The starting design was a nanobody modelled against a bacterial RelE/ParE family toxin from a type II toxin-antitoxin system, resting on a largely helical surface.

Target sequence: MTYKIEILPSAWEDLKKIQDYYMIQFDLQTAKKVSNGIMNTIERLEDFPDSGSMTPDDWLNEQGYRMVISKKHVAIYRKIEDAIYIYHIADTQREYTKLFY

Starting nanobody: EVQVVESGGGLVQPGGSLRLSCAASGFTLSSGGTLVAWYRQAPGNQHERVAIINSNGVTKYRDSVKGRFTISRDNAKNTGYLQMNSLKSEDTAVYYCATIRSFFAIDDDNGAYWGQGTQVTVSS

Predicted structure:
Amino acid sequence: MTYKIEILPSAWEDLKKIQDYYMIQFDLQTAKKVSNGIMNTIERLEDFPDSGSMTPDDWLNEQGYRMVISKKHVAIYRKIEDAIYIYHIADTQREYTKLFY
Amino acid sequence: EVQVVESGGGLVQPGGSLRLSCAASGFTLSSGGTLVAWYRQAPGNQHERVAIINSNGVTKYRDSVKGRFTISRDNAKNTGYLQMNSLKSEDTAVYYCATIRSFFAIDDDNGAYWGQGTQVTVSS
């Protein structure tokens, strides 16, 4: 069964900031490569919705949040019915669970 | 029709100034977090990025032009600019404007729109 991926406005904003960072600090090719890696990781959730890990935050885990990692970035999501909602995308070295508070 | 057009090039003496313009049409610079970048290419050389500016005004410059060139954008006029001061003979090149859109799901166009270039010649 294939789940529908819904990237929320908050996650779109996160993606734009990541892209801007790599465009400024590196180049278009690097920014595209990083962005494609993140999107490919998210897209796998269509077929493997339960492949994500627990977050380091117990309350978020209790609310059904999970995470997947693409190299240096984490995407934090929840499966609700037949859809996957992407809430945030952040650097793995950031306190990314803080984005929910 | 999506289009990016550079203007403002010309012949100047060393120490002179030019202001390049990058007029966009068929899309809005203010949408989608679009970045504006200036590249240049001299004969026999590879393209090199001269300056870049994001939608929040964060900039980065090639070291050889820092302090002499200023990139800016006017979203109301849908135009980017490159102010070039204290020009040197080594700045002689064709200058290209690139508008770089987000290539995530905000739109299907995930690339950059390039102009055809404007010649800058610095000679005594």
């Amino acid at each position: 069964m294939t789940y529908k991926i819904e990237i929320l406005p908050s996650a779109w904003e996160d993606l734009k900031k990541i892209q801007d960072y790599y465009m400024i600090q590196f180049d278009l090719q690097t920014a595209k490569k990083v962005s494609n890696g993140i999107m490919n990781t998210i897209e796998r959730l269509e077929d493997f919705p339960d492949s994500g890990s627990m977050t380091p935050d117990d309350w978020l885990n209790e609310q059904g949040y999970r995470m997947v990692i693409s190299k240096k970035h984490v995407a934090i999501y929840r499966k609700i019915e037949d859809a996957i909602y992407i809430y945030h995308i952040a650097d793995t070295q950031r306190e990314y669970t803080k984005l929910f508070y | 029709e999506v289009q990016v057009v550079e203007s403002g090039g010309g012949l100047v003496q060393p120490g002179g100034s030019l202001r390049l313009s990058c007029a966009a049409s068929g899309f809005t610079l203010s949408s989608g977090g679009t970045l504006v970048a200036w590249y240049r290419q001299a004969p026999g050389n590879q393209h090199e990025r001269v300056a870049i500016i994001n939608s929040n005004g964060v900039t980065k410059y090639r070291d050889s032009v820092k302090g002499r060139f200023t990139i800016s954008r006017d979203n109301a006029k849908n135009t980017g600019y490159l102010q070039m001061n204290s020009l040197k003979s080594e700045d002689t090149a064709v200058y290209y404007c690139a508008t770089i859109r987000s290539f995530f799901a905000i739109d299907d166009d995930n690339g950059a729109y390039w102009g055809q270039g404007t010649q800058v010649t610095v000679s005594s």

With each chain numbered sequentially, the binder's Leu35, Ile52, Asn54, Lys60 and Ile100 gathered around target Met23 and Ile24, while framework Arg49 hydrogen-bonded to the target backbone there. In the binder's CDR3 loop, Phe103 lay against target Gln19, Leu28, Ala31, Lys32 and Ser35, and Phe104 against target Trp12, Leu15, Ser35 and Met39. All structures, gains, losses and neutral effects described here were computed, not measured.

## Mutant 1: positions 54 and 100

Asparagine 54, which touched target Asp20 and Ile24, was changed to methionine, and isoleucine 100, against target Met23, to threonine. The pair was predicted to be strongly deleterious. The binder could not be placed reliably, and neither substitution could be blamed alone.

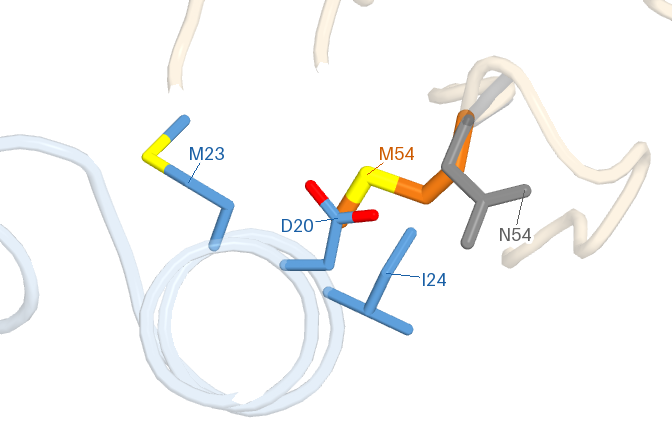
Asparagine 54 (gray) to methionine (orange), overlaid on the earlier pose, with target Asp20, Met23 and Ile24 in blue. Each close-up shows one of several predicted models, with close polar atoms joined by dashes; the text follows the consensus of the predictions, so the two can differ.

## Mutant 2: positions 58 and 104

Valine 58, which grazed target Ile24, went to glycine, and phenylalanine 104, on the target's Trp12 and Met39 patch, to tryptophan. This mutant ranked far lower than the start, with an uncertain position. A looser backbone or an oversized ring may have been responsible.

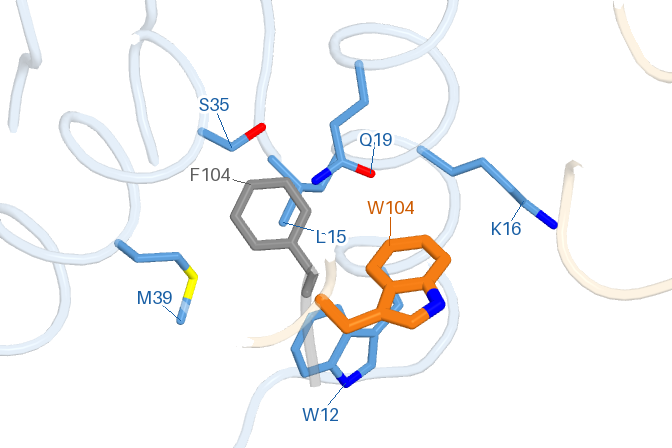
Phenylalanine 104 to tryptophan, near target Trp12, Leu15, Ser35 and Met39.

## Mutant 3: positions 32 and 103

Glycine 32, at the edge of target Lys16, was changed to tryptophan, and phenylalanine 103, spanning target Gln19 to Ser35, to glutamine. The modelled interface deteriorated. Trp32 met target Glu13 and Lys16, while Gln103 made only a backbone hydrogen bond to target Gln19, perhaps too little to replace the ring's packing.

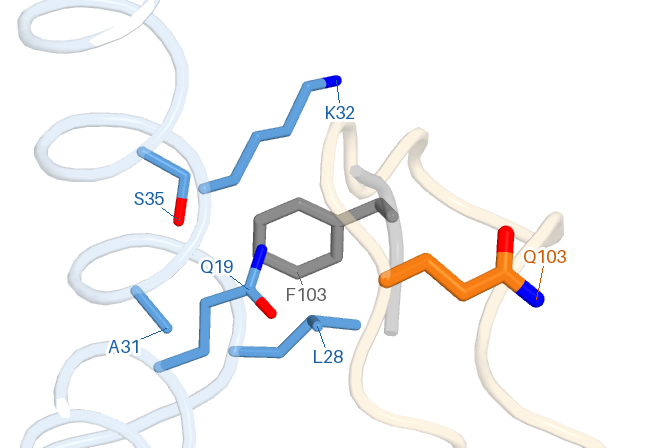
Phenylalanine 103 to glutamine, among target Gln19, Leu28, Ala31, Lys32 and Ser35.

## Mutant 4: positions 52 and 103

Phenylalanine 103 to glutamine recurred, now with isoleucine 52 to tryptophan at a site touching target Met23 and Ile24. Binding was predicted to weaken greatly. No dependable arrangement emerged; possibly the bulky indole crowded that hydrophobic patch.

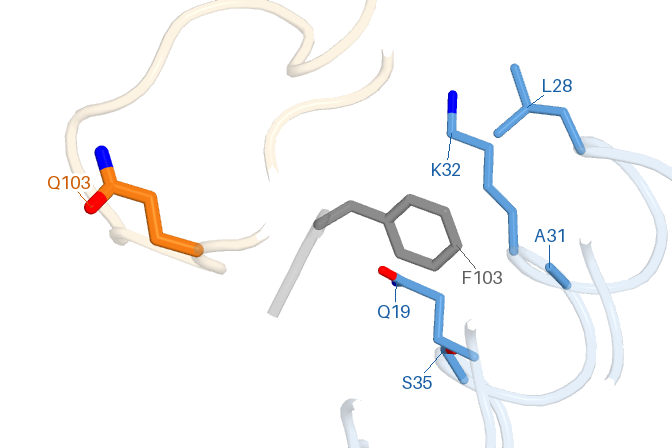
Phenylalanine 103 to glutamine, overlaid on the earlier pose beside target Gln19, Leu28 and Lys32.

## Mutant 5: position 106

Isoleucine 106, which had no lasting target contact, was changed to leucine. The substitution was predicted to be beneficial and was carried forward in the best design so far. Leu106 made no consistent contact either, but binder Arg101 gained a backbone hydrogen bond to target Gln19, suggesting an indirect effect on loop shape.

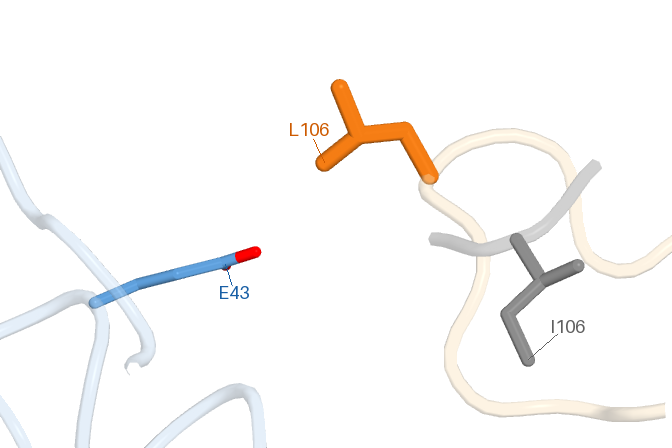
Isoleucine 106 to leucine, with the earlier binder overlaid on the new pose and target Glu43 drawn.

## Mutant 6: positions 58 and 104

Valine 58, now against target Ile24, went to leucine, and phenylalanine 104, touching target Leu15, Gln19, Ser35 and Met39, to histidine. The mutant ranked lower than the best design so far. Leu58 kept its contact, but His104 disengaged and binder Arg101 lost its bond. The smaller, more polar ring probably filled this site poorly.

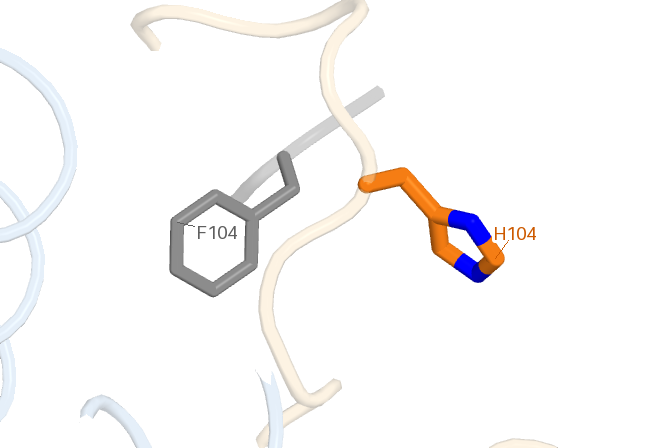
Phenylalanine 104 to histidine in the new pose, with no target residue close enough to draw.

## Mutant 7: positions 103 and 104

Phenylalanines 103 and 104, which together covered target residues including Leu15, Gln19, Leu28 and Met39, were both changed to serine. The modelled interface deteriorated sharply. The binder found no clear placement, plausibly because so much nonpolar surface was removed without compensation.

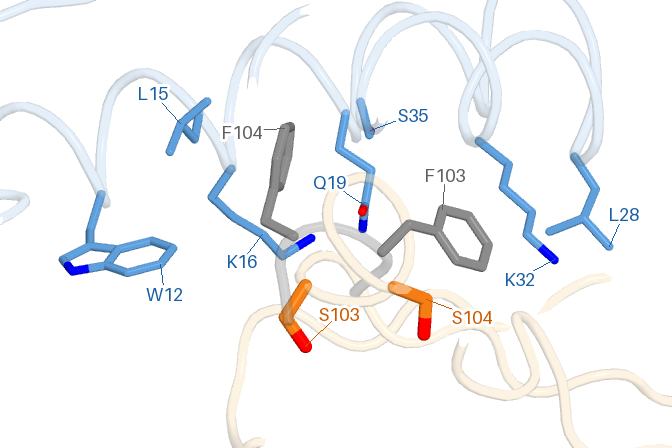
Phenylalanines 103 and 104 to serine, overlaid on the earlier pose near target Trp12, Leu15, Gln19 and Leu28.

## Mutant 8: positions 103 and 108

Phenylalanine 103, against target Gln19, Leu28, Ala31 and Lys32, went to threonine, and aspartate 108, brushing target Lys32, to histidine. Together they were predicted to weaken binding. Thr103 only skimmed target Gln19, His108 held no contact, and binder Arg101 lost its bond. Apparently nothing replaced the missing packing.

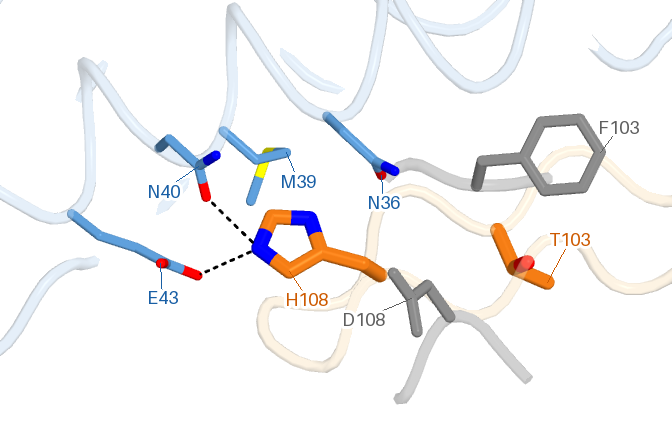
Phenylalanine 103 to threonine and aspartate 108 to histidine in the new pose, with target Asn36, Met39, Asn40 and Glu43.

## Mutant 9: position 103

Phenylalanine 103, in that same site, was changed alone to tryptophan. This was predicted to be deleterious. Trp103 touched target Gln19 and Ser35 but left Leu28, Ala31 and Lys32. Binder Asp109 gained a backbone hydrogen bond to target Lys32 while binder Arg101 lost its own, suggesting that the larger ring displaced the loop.

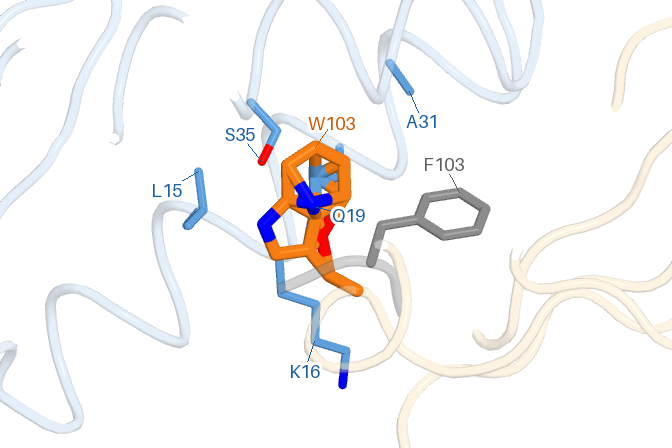
Phenylalanine 103 to tryptophan in the new pose, near target Leu15, Gln19, Ala31 and Ser35.

## Mutant 10: positions 103 and 105

Phenylalanine 103, still beside target Gln19 and Leu28, went to glycine, and alanine 105, without a regular partner, to arginine. The mutant ranked higher and became the best design so far.

The binder shifted, and Arg105 formed a salt bridge with target Glu43. Binder Ser102 hydrogen-bonded to target Asp20, while target Gln19 met binder Leu106 and the backbones of Gly103 and Phe104. Binder Arg101 lost its bond, and Phe104 its packing against target Leu15 and Gln19. Glycine's flexibility may have let the loop resettle, though neither substitution was tested alone.

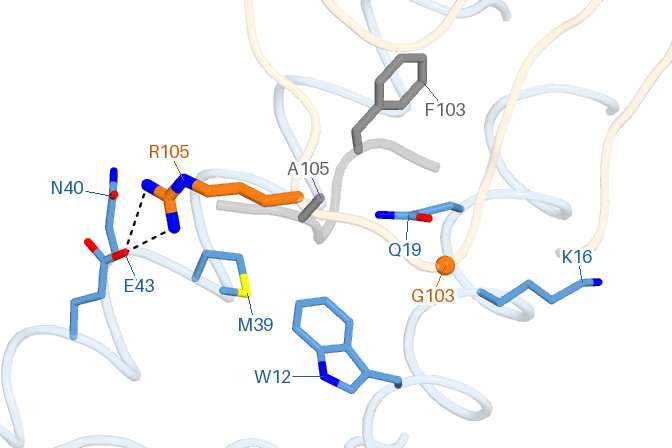
Phenylalanine 103 to glycine and alanine 105 to arginine in the new pose, with target Gln19, Met39, Asn40 and Glu43.

## Mutant 11: positions 102 and 104

Serine 102, bonded to target Asp20, was changed to leucine, and phenylalanine 104, whose backbone held target Gln19, to lysine. The modelled interface improved, and both substitutions were kept. Leu102 lay across target Lys16, Gln19 and Asp20, Lys104 rested on target Trp12 and Met39, and binder Arg105 added a hydrogen bond to target Asn40. Both new side chains plausibly contributed nonpolar packing, since lysine has a long hydrocarbon stem.

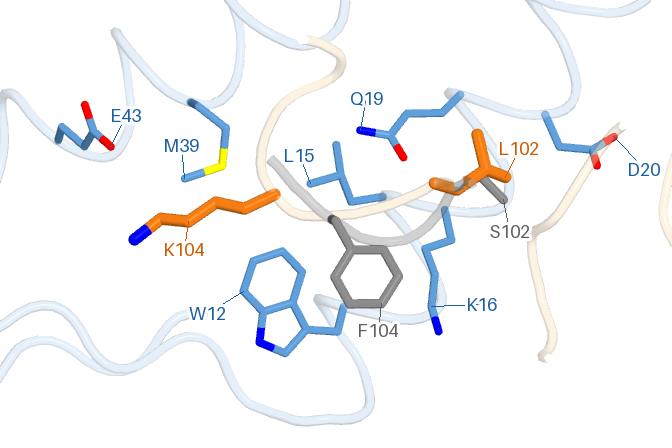
Serine 102 to leucine and phenylalanine 104 to lysine, with target Trp12, Lys16, Gln19, Asp20 and Met39.

## Mutant 12: position 105

Arginine 105, which engaged target Met39, Asn40 and Glu43, went to histidine. The substitution was predicted to be neutral, and arginine stayed. His105 made no persistent contact, so the salt bridge apparently contributed little, as often happens when charges compete with water.

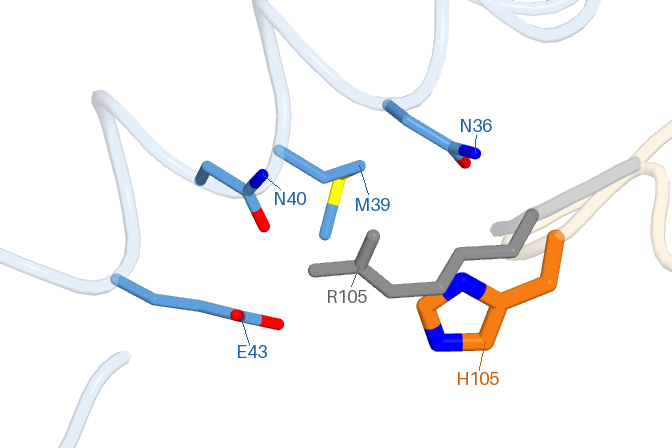
Arginine 105 to histidine, beside target Asn36, Met39, Asn40 and Glu43.

## Mutant 13: position 28

Threonine 28, in CDR1 and without a stable target contact, was changed to serine. The mutant ranked about the same and was not adopted. Serine also stayed clear of the target, consistent with a conservative change outside the interface.

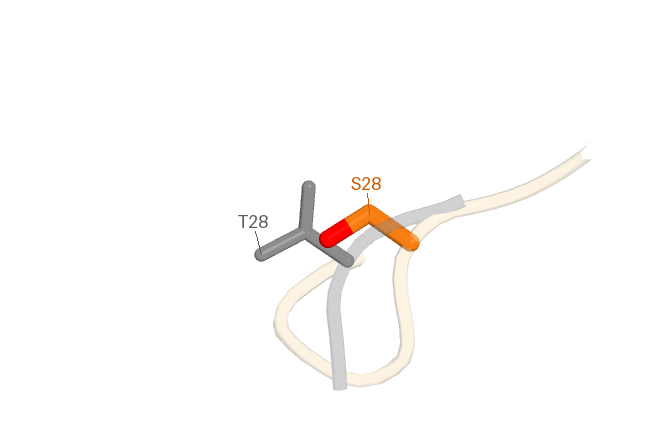
Threonine 28 to serine, with no target residue near enough to show.

## Mutant 14: positions 32 and 52

Glycine 32, lightly touching target Lys16, went to aspartate, and isoleucine 52, on target Met23 and Ile24, to glutamate. Predicted binding weakened severely, leaving no trustworthy placement. Putting a charge against that hydrophobic pair was a likely cause, although the aspartate could have contributed.

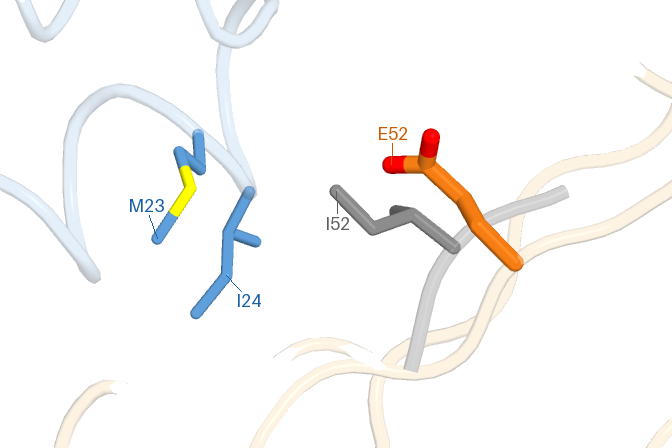
Isoleucine 52 to glutamate, facing target Met23 and Ile24.

## Mutant 15: positions 54 and 60

Asparagine 54, now hydrogen-bonded to target Asp20, was changed to serine, and lysine 60, bonded to the backbone of target Gln25, to arginine. The pair was predicted to be highly deleterious. Both residues still touched target Ile24, and Arg60 bonded to Gln25, but Ser54 no longer reached Asp20. That loss may have mattered, though the contacts hardly explained so large a drop.

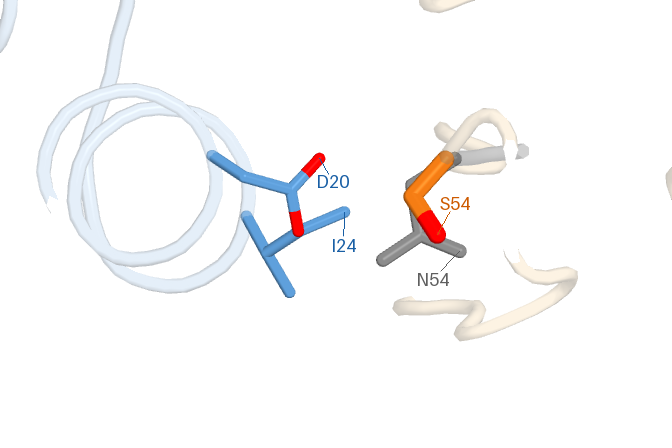
Asparagine 54 to serine, next to target Asp20 and Ile24.

## Mutant 16: position 102

Leucine 102, lying across target Lys16, Gln19 and Asp20, went to asparagine. This mutant ranked far lower. Asn102 lost contact with target Asp20, and binder Lys104 left target Trp12 while gaining a backbone hydrogen bond to Gln19. Because asparagine is close to leucine in size, nonpolar character probably mattered here.

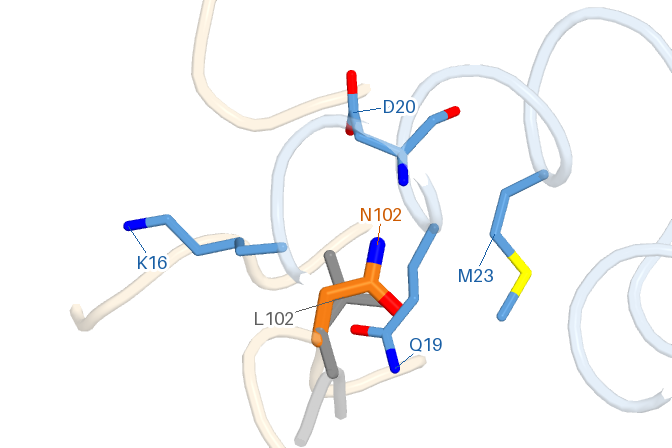
Leucine 102 to asparagine, with target Lys16, Gln19, Asp20 and Met23.

## What the target wants from a binder

The best design overall was mutant 11, which ranked far higher than the start and had a confidently predicted interface. It carried serine 102 to leucine, phenylalanine 103 to glycine, phenylalanine 104 to lysine, alanine 105 to arginine and isoleucine 106 to leucine.

Final nanobody: EVQVVESGGGLVQPGGSLRLSCAASGFTLSSGGTLVAWYRQAPGNQHERVAIINSNGVTKYRDSVKGRFTISRDNAKNTGYLQMNSLKSEDTAVYYCATIRLGKRLDDDNGAYWGQGTQVTVSS

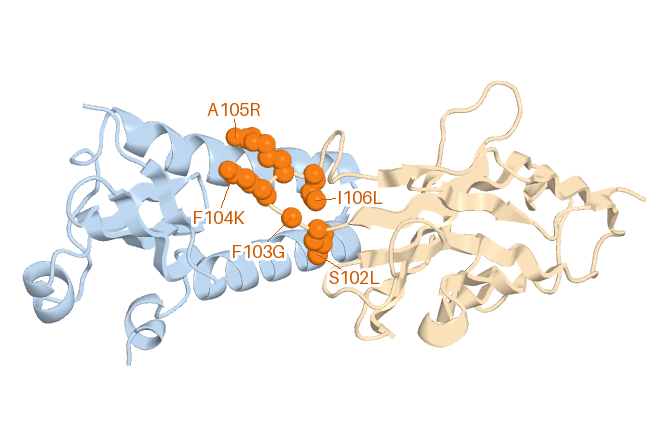
The final complex, with the target pale blue, the binder pale orange and the substituted side chains as orange spheres.

The predictions favored covering target Met23 and Ile24 with the binder's aliphatic Leu35, Ile52 and Ile100, bordered by hydrogen bonds from Arg49, Asn54 and Lys60. In CDR3, the clearest preferences were for leucine at 102, across target Lys16, Gln19 and Asp20, and leucine at 106, which ended against target Gln19, Ala31 and Lys32. Flexible glycine at 103 and long-chained lysine at 104 were favored as parts of pairs, while 105 accepted histidine as well as arginine.

The predictions argued against a small polar residue at 102, tryptophan at 103, and removing the CDR3 rings without new contacts to compensate. On the less certain evidence of paired substitutions, they also disfavored bulk or charge at 52 and replacing Asn54.